Engineer: How does an antibody grip a site that mixes acidic side chains, a hydrophobic patch and glycines offering little but backbone? That is the problem on the molybdopterin-guanine dinucleotide biosynthesis adapter protein from Lachnospiraceae.

Target: MREDSVKDDRQLIFAISGYKNSGKTTMIENLIPILTGYGYKVATIKHDAHDFEPDVPGTDTYRHRKAGALGTAIFSGRRWRIERDAKEKISVKELIKAFPDADVILLEGFKNSGYPKYVCSCPEENADASKIAEVILDMINSK

Starting Fv: VH: QVQLVQSGAEVKKPGASVKVSCKAFGYTFTKNLIHWVRQAPGQGLEWVGWIRPNNGNTNYAQKFQGRVTMTRDTSISTAYMELSRLRSDDTAVYYCARSPRSGNRLDIWGQGTMVTVSS VL: DIQMTQSPSSVSASVGDRVTIACRASESIRNFLNWYQQRPGKAPQLLIYAASNLQSGVPSRFSGSGSGTDFTLTINSLQPEDFATYYCQQVYSRPSTFGGGTKLEIK

Co-folded model of the target and the binder:
């Protein structure tokens, strides 16, 4: 039985998919200010099929990881971050839970997920971000 | 016709609070943000914050955090801005303005409300 | 915070002149820039959004250009009613910020 039947805190998960260089990152960069400008909190999740280096070589936390730390965290008055070794299997659903305060989570990639999506073809032929934002807003706002 | 109509001018003493209203006409109040922007005499525009009328969520400029409260009453399509612990440098015209969804722009402005803070 | 710098702070021009007003952002705001006109004693009015899109009802003598950090508002064939102060606004990141304004005076 649900206890919060009158409050609707639904998140929208929306994917921006397409092949490498199809304009996915540019689309997300354009969508974020539109959505935040309308008052939504936005987070992003990217699946990278290749290994990646999340830190700047030579910094303290980079050196901690090179020395064998299982992960690092760093924070200031303005922001924080955490990096950890992946578990045997980490799912997008687990990463979504890291952003409970986001109204919209934009996924970069995830072409085979079950989430609603826009598939980028190439930068010159992709729809305007404002049109995609309207679709996202309609999905969030039933009225 | 689409318009925003604000409450009348206020004269307040330092330390008091003021609450300015902004009534919307001619559009769906709950589908657009209401921003508040102020302008001190002879000076430029300063963003105060916004409210999303459908759920009451707000965002305030850090300078006003802790002193400003934005609310709304959707039944009468009206937004409110309350500024507390007033001081003389809060003297300004306070505007409400509509931002259409996915527009990132202030396309309709209220006429402004002069708030004067003097001893 | 992203600072917006307008230049010039004021300009005098004659009816019929072409006037250009500049706005510079302290970091890239892509095309998330608006222009407003404020006539004396009146509320601001939106002229241009997303750097170059003309708001409905605004005369075609107004145009906007630029992206990234450098933006320009141009008024072709200045009219008497264009005597006003002009403001740019970035809407890329919080808090939204305005330029300091450019007062356009008719000679």

Analyst: Every structure and outcome here is computed, and none is measured. Numbering runs sequentially along each chain; binder residues are marked VH or VL, and unmarked ones are the target's.

The site is mostly helical. VH Lys31, VH Leu33, VH Trp50 and VH Arg52 gather around Tyr38, Gly39 and Tyr40, where a helix becomes a loop. VH Arg101 forms salt bridges with Glu134 and Asp138, while VL covers Glu29, Asn30, Pro33 and Ile34.

Engineer: What does the first step, VH Trp50Gln in CDR-H2, do?

Analyst: It scores far above the start and becomes the baseline. The indole rested against Gly39, whereas glutamine hydrogen-bonds to the backbone of Gly37 and Tyr38. The pose shifts, bringing VH Arg52 against Gly39 and letting VL Arg94 bond to the Thr36 backbone. An amide plausibly suits the exposed backbone at a helix end, though the gain may belong to the whole rearrangement.

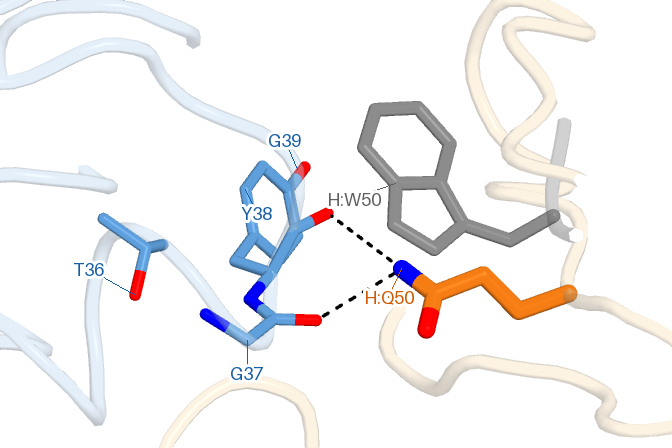
VH Trp50Gln, with the old side chain gray, the new one orange, and target Thr36, Gly37, Tyr38 and Gly39 blue. These views use one predicted model apiece and draw its polar contacts as dashes; the text follows the consensus of the predictions, so the two can differ.

Engineer: And VH Ser102Tyr/VL Arg30Gln/VL Val91Tyr, spanning CDR-H3, CDR-L1 and CDR-L3?

Analyst: The predicted effect is strongly negative. In the baseline, VH Ser102 hydrogen-bonds to Glu134, VL Arg30 pairs with Glu29 and bonds to Asn30, and VL Val91 grazes Pro33. The variant has no reliable pose, so crowding by the rings and loss of a charge pair are only possible causes.

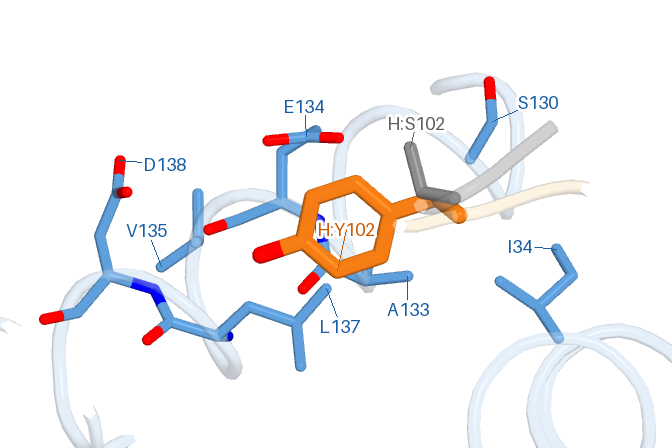
VH Ser102Tyr laid onto the baseline pose, near target Ile34, Glu134, Leu137 and Asp138.

Engineer: What about VH Asn54Phe/VH Ser102Asn, in CDR-H2 and CDR-H3?

Analyst: That pair scores far below the baseline. VH Asn54 only brushed Tyr38 and Asn141, while VH Ser102 sat against Glu134. Asparagine can still hydrogen-bond but needs more room than serine. With the new contacts uncertain, the phenylalanine could equally be responsible.

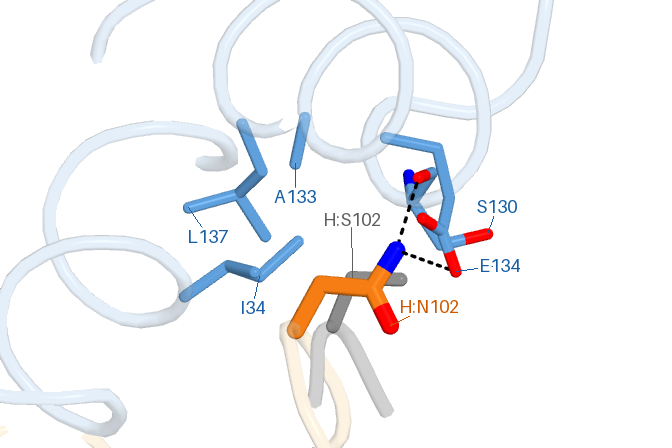
VH Ser102Asn beside target Ile34, Ser130, Ala133, Glu134 and Leu137.

Engineer: How does VH Leu33Trp/VH Gln50Phe/VH Ser102His fare, with one mutation in each VH CDR?

Analyst: It underperforms heavily in silico. Rings replace the leucine lying on Tyr38, the glutamine bonded to target backbone and the serine bonded to Glu134. The added bulk may not fit, but the complex is too uncertain to show where.

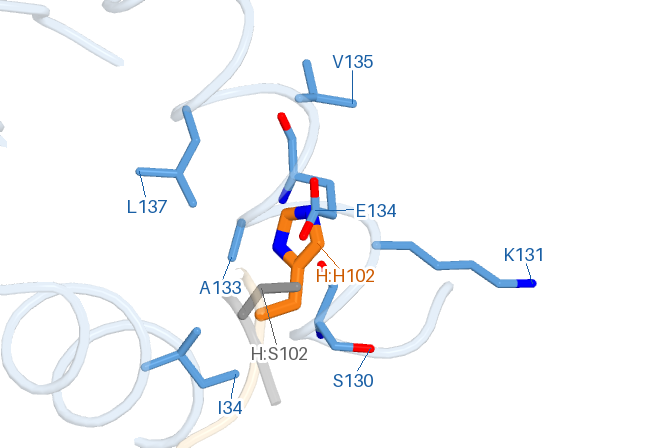
VH Ser102His superimposed on the baseline pose, near target Ser130, Ala133, Glu134 and Leu137.

Engineer: Take VH Ser102Gly/VL Tyr92Ile/VL Arg94Leu, the latter two in CDR-L3.

Analyst: It scores far below the baseline. Glycine gives up the hydrogen bond to Glu134 and merely skims that helix. Isoleucine keeps the tyrosine's contact with Pro33, but leucine cannot replace the arginine's bond to the Thr36 backbone. Elsewhere, VH Arg101 loses its Tyr38 packing and Glu134 salt bridge, and VH Arg52 its Gly39 packing, although VH Asn54 gains a bond to Asn141. The polar losses probably add up.

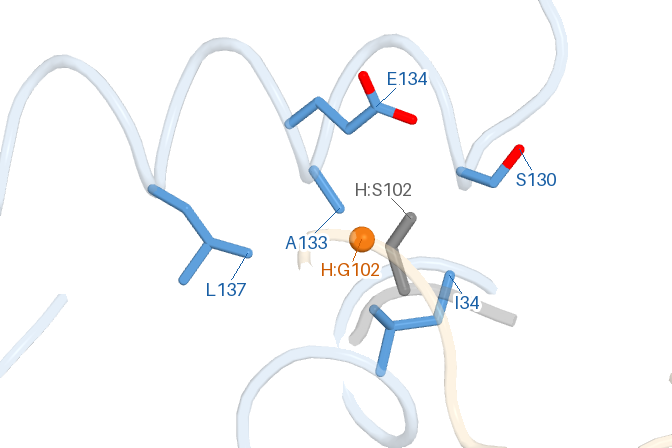
VH Ser102Gly with target Ile34, Ser130, Ala133, Glu134 and Leu137.

Engineer: What happens with VH Asn32Ser, in CDR-H1?

Analyst: The predicted effect is large and negative. The asparagine had no persistent contact with the target, and the variant cannot be placed reliably, so contacts do not explain this result.

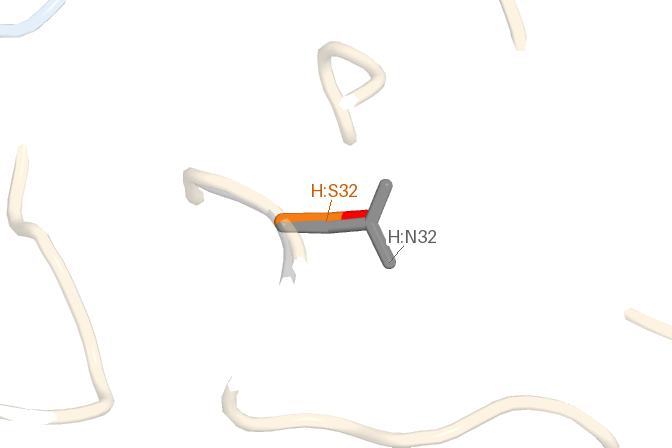
VH Asn32Ser laid onto the baseline pose, with no target residue near enough to draw.

Engineer: And VH Leu33Arg/VL Val91Phe?

Analyst: This underperforms by a wide margin in silico. A charge replaces the hydrophobic contact with Tyr38, and a ring replaces a valine just within reach of Pro33. Either could disturb the fit, but there is no dependable pose to distinguish them.

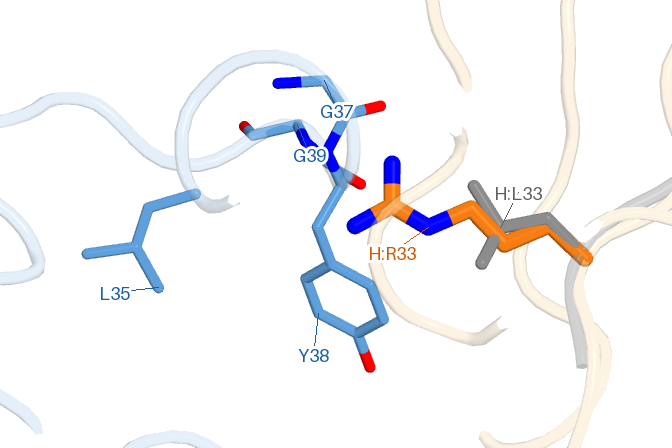
VH Leu33Arg overlaid on the baseline pose, with target Leu35, Gly37, Tyr38 and Gly39.

Engineer: What of VH Asn32Ser/VH Gln50Trp/VH Ser99His, across the three VH CDRs?

Analyst: It scores above the baseline and replaces it. VH His99 lies against Gly37 and Tyr38, where serine made no lasting contact. The backbones of VH Ser32 and VH Lys31 now hydrogen-bond to Tyr38, and VH Trp50 returns to Gly39 at the cost of glutamine's bonds. VH Arg52 trades packing on Tyr38 and Gly39 for a bond to the Gly39 backbone, VH Asn54 bonds to Asn141, and VH Arg101 loses its Glu134 bridge.

VH Ser32 and VH Trp50 were each disfavored in single comparisons, so context matters. Histidine may support an arrangement that suits both, but its effect is not isolated.

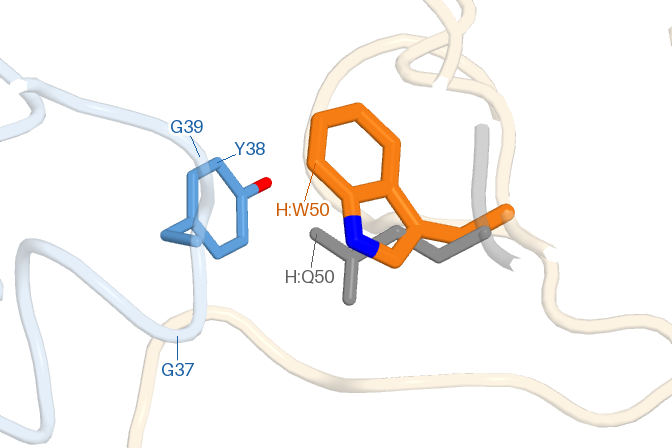
VH Gln50Trp next to target Gly37, Tyr38 and Gly39.

Engineer: From there, what does VH Arg52Ile/VH Asn104Phe/VL Phe32Arg do in CDR-H2, CDR-H3 and CDR-L1?

Analyst: It scores far below the new baseline. VH Arg52 bonded to the backbone of Tyr38 and Gly39, VH Asn104 to that of Pro33, and VL Phe32 covered Asn30, Pro33 and Ile34. No trustworthy pose emerges, but removing two hydrogen-bonding side chains and putting charge on a hydrophobic patch likely mismatches the surface.

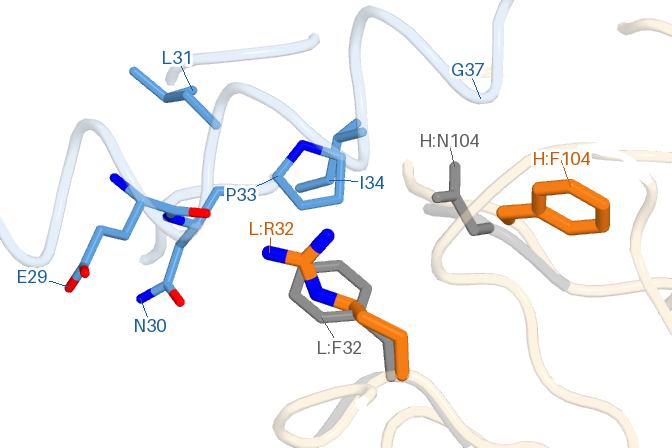
VL Phe32Arg/VH Asn104Phe laid onto the baseline pose, near target Asn30, Pro33, Ile34 and Gly37.

Engineer: How about VH Leu33Tyr/VL Arg30His?

Analyst: Its predicted effect is sharply negative. Tyrosine needs more space than the leucine against Tyr38, and histidine, short and mostly neutral, is a poor substitute in a salt bridge to Glu29. Both explanations are inferences, since the variant's placement is unresolved.

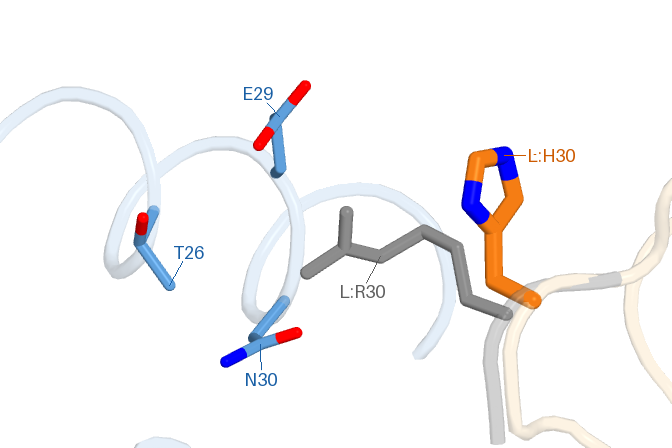
VL Arg30His superimposed on the baseline pose, with target Thr26, Glu29 and Asn30.

Engineer: And VH Arg52Ile/VH His99Leu/VH Ser102Arg?

Analyst: In silico it underperforms severely. It removes the arginine bonded to Tyr38 and Gly39 and the histidine lying on Gly37 and Tyr38. A new arginine near Glu134 looks complementary, but may be too long for the serine's spot. No pose is firm enough to check.

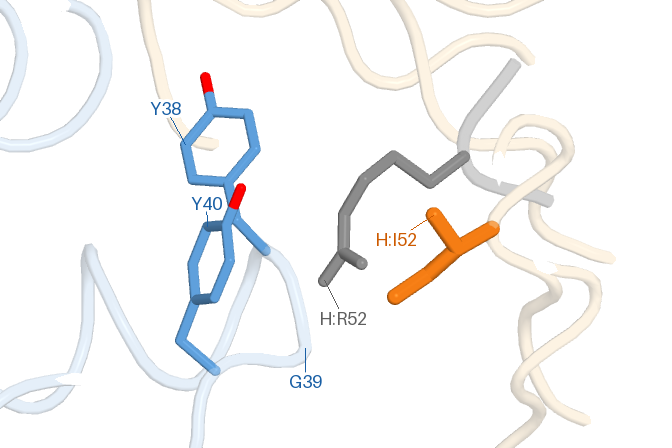
VH Arg52Ile beside target Tyr38, Gly39 and Tyr40.

Engineer: What does VL Tyr92Val do?

Analyst: It scores below the baseline. Both side chains rest on Pro33, so the contacts alone do not explain the drop. A broad aromatic face may cover proline better than valine can.

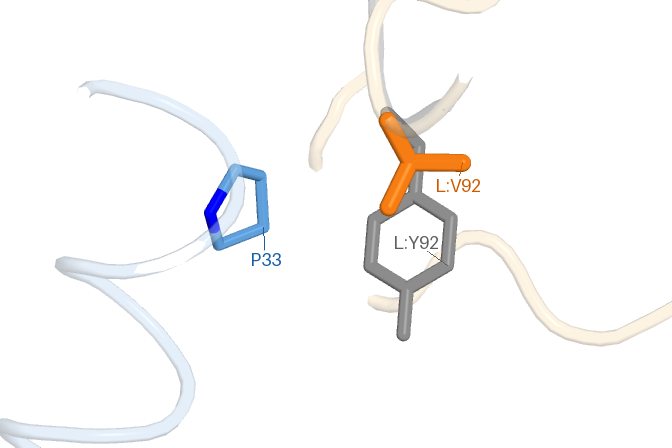
VL Tyr92Val against target Pro33.

Engineer: How does VL Arg94Tyr/VL Ser96Trp, both in CDR-L3, compare?

Analyst: It outperforms the baseline in silico, and both mutations carry forward. By now the arginine only skimmed Thr36 and Gly39; tyrosine lies against Gly37 and hydrogen-bonds to its backbone. Tryptophan just reaches Gly37, where serine had no stable contact, and VH Asn54 loses its bond to Asn141. Glycine's lack of a side chain plausibly lets rings approach closely, though neither mutation is tested alone.

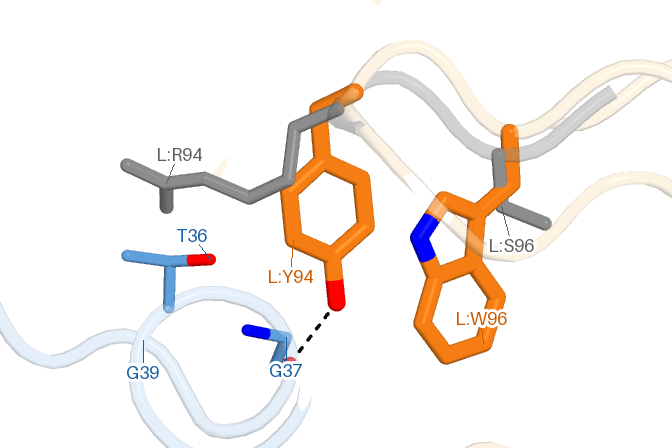
VL Arg94Tyr/VL Ser96Trp with target Thr36, Gly37 and Gly39.

Engineer: And VL Phe32Val?

Analyst: The predicted effect is negative. The ring spanned Asn30, Pro33 and Ile34, whereas valine makes no consistent contact. VL Arg30 exchanges its Glu29 salt bridge for a backbone bond, VL Tyr92 leaves Pro33, and VH Lys31 loses its bond to Tyr38. The ring seems to help seat the wider interface.

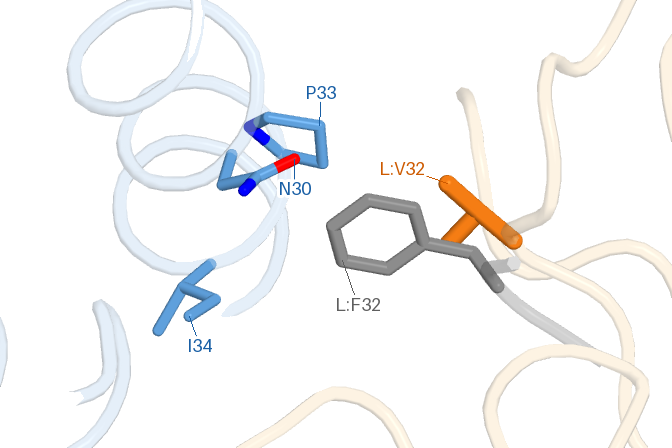
VL Phe32Val near target Asn30, Pro33 and Ile34.

Engineer: What about VH Ser32Met/VH Arg101Ala/VL Arg30Tyr?

Analyst: That step scores below the baseline. With methionine, the backbone bond to Tyr38 disappears. Alanine in CDR-H3 still touches Tyr38 but gives up Leu137 and the Asp138 salt bridge. Tyrosine only grazes Glu29, without arginine's charge pair or Asn30 bond. A new bond from VH Arg52 to Tyr40 apparently cannot compensate.

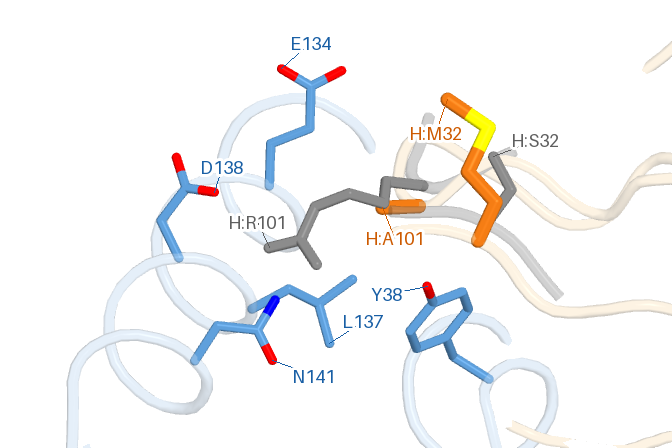
VH Arg101Ala/VH Ser32Met among target Tyr38, Glu134, Leu137, Asp138 and Asn141.

Engineer: Which design ranks highest overall?

Analyst: The one carrying VH Asn32Ser/VH Ser99His/VL Arg94Tyr/VL Ser96Trp. It scores far above the start, with a confidently predicted interface.

Its sequence: VH: QVQLVQSGAEVKKPGASVKVSCKAFGYTFTKSLIHWVRQAPGQGLEWVGWIRPNNGNTNYAQKFQGRVTMTRDTSISTAYMELSRLRSDDTAVYYCARHPRSGNRLDIWGQGTMVTVSS VL: DIQMTQSPSSVSASVGDRVTIACRASESIRNFLNWYQQRPGKAPQLLIYAASNLQSGVPSRFSGSGSGTDFTLTINSLQPEDFATYYCQQVYSYPWTFGGGTKLEIK

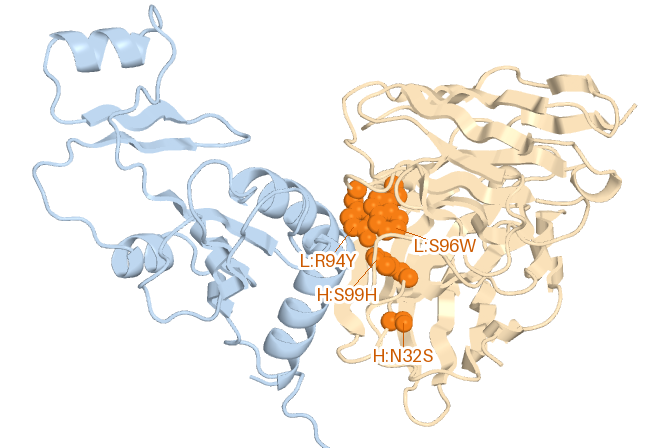
The whole final complex, with the target pale blue, the binder pale orange and side chains that differ from the start as orange spheres.

Engineer: So what does this target want from a binder?

Analyst: The predictions favor rings and hydrogen bonds around the helix end at Gly37 to Gly39. VH Trp50, VH His99 and VL Tyr94 supply the rings, VH Leu33 adds aliphatic packing, and VH Arg52 and the CDR-H1 backbone make hydrogen bonds. These choices are coupled, since VH Gln50 is preferred in the starting context.

Around Pro33, they favor aromatic VL Phe32 and VL Tyr92, where valine alone scores lower in each case, with VH Asn104 bonding to the backbone. On the acidic flanks, they favor VL Arg30 at Glu29 and VH Arg101 at Asp138.

They disfavor removing those arginines, adding bulk or charge at VH Leu33, and replacing the small, polar VH Ser102, although those cautions rest on combined mutations.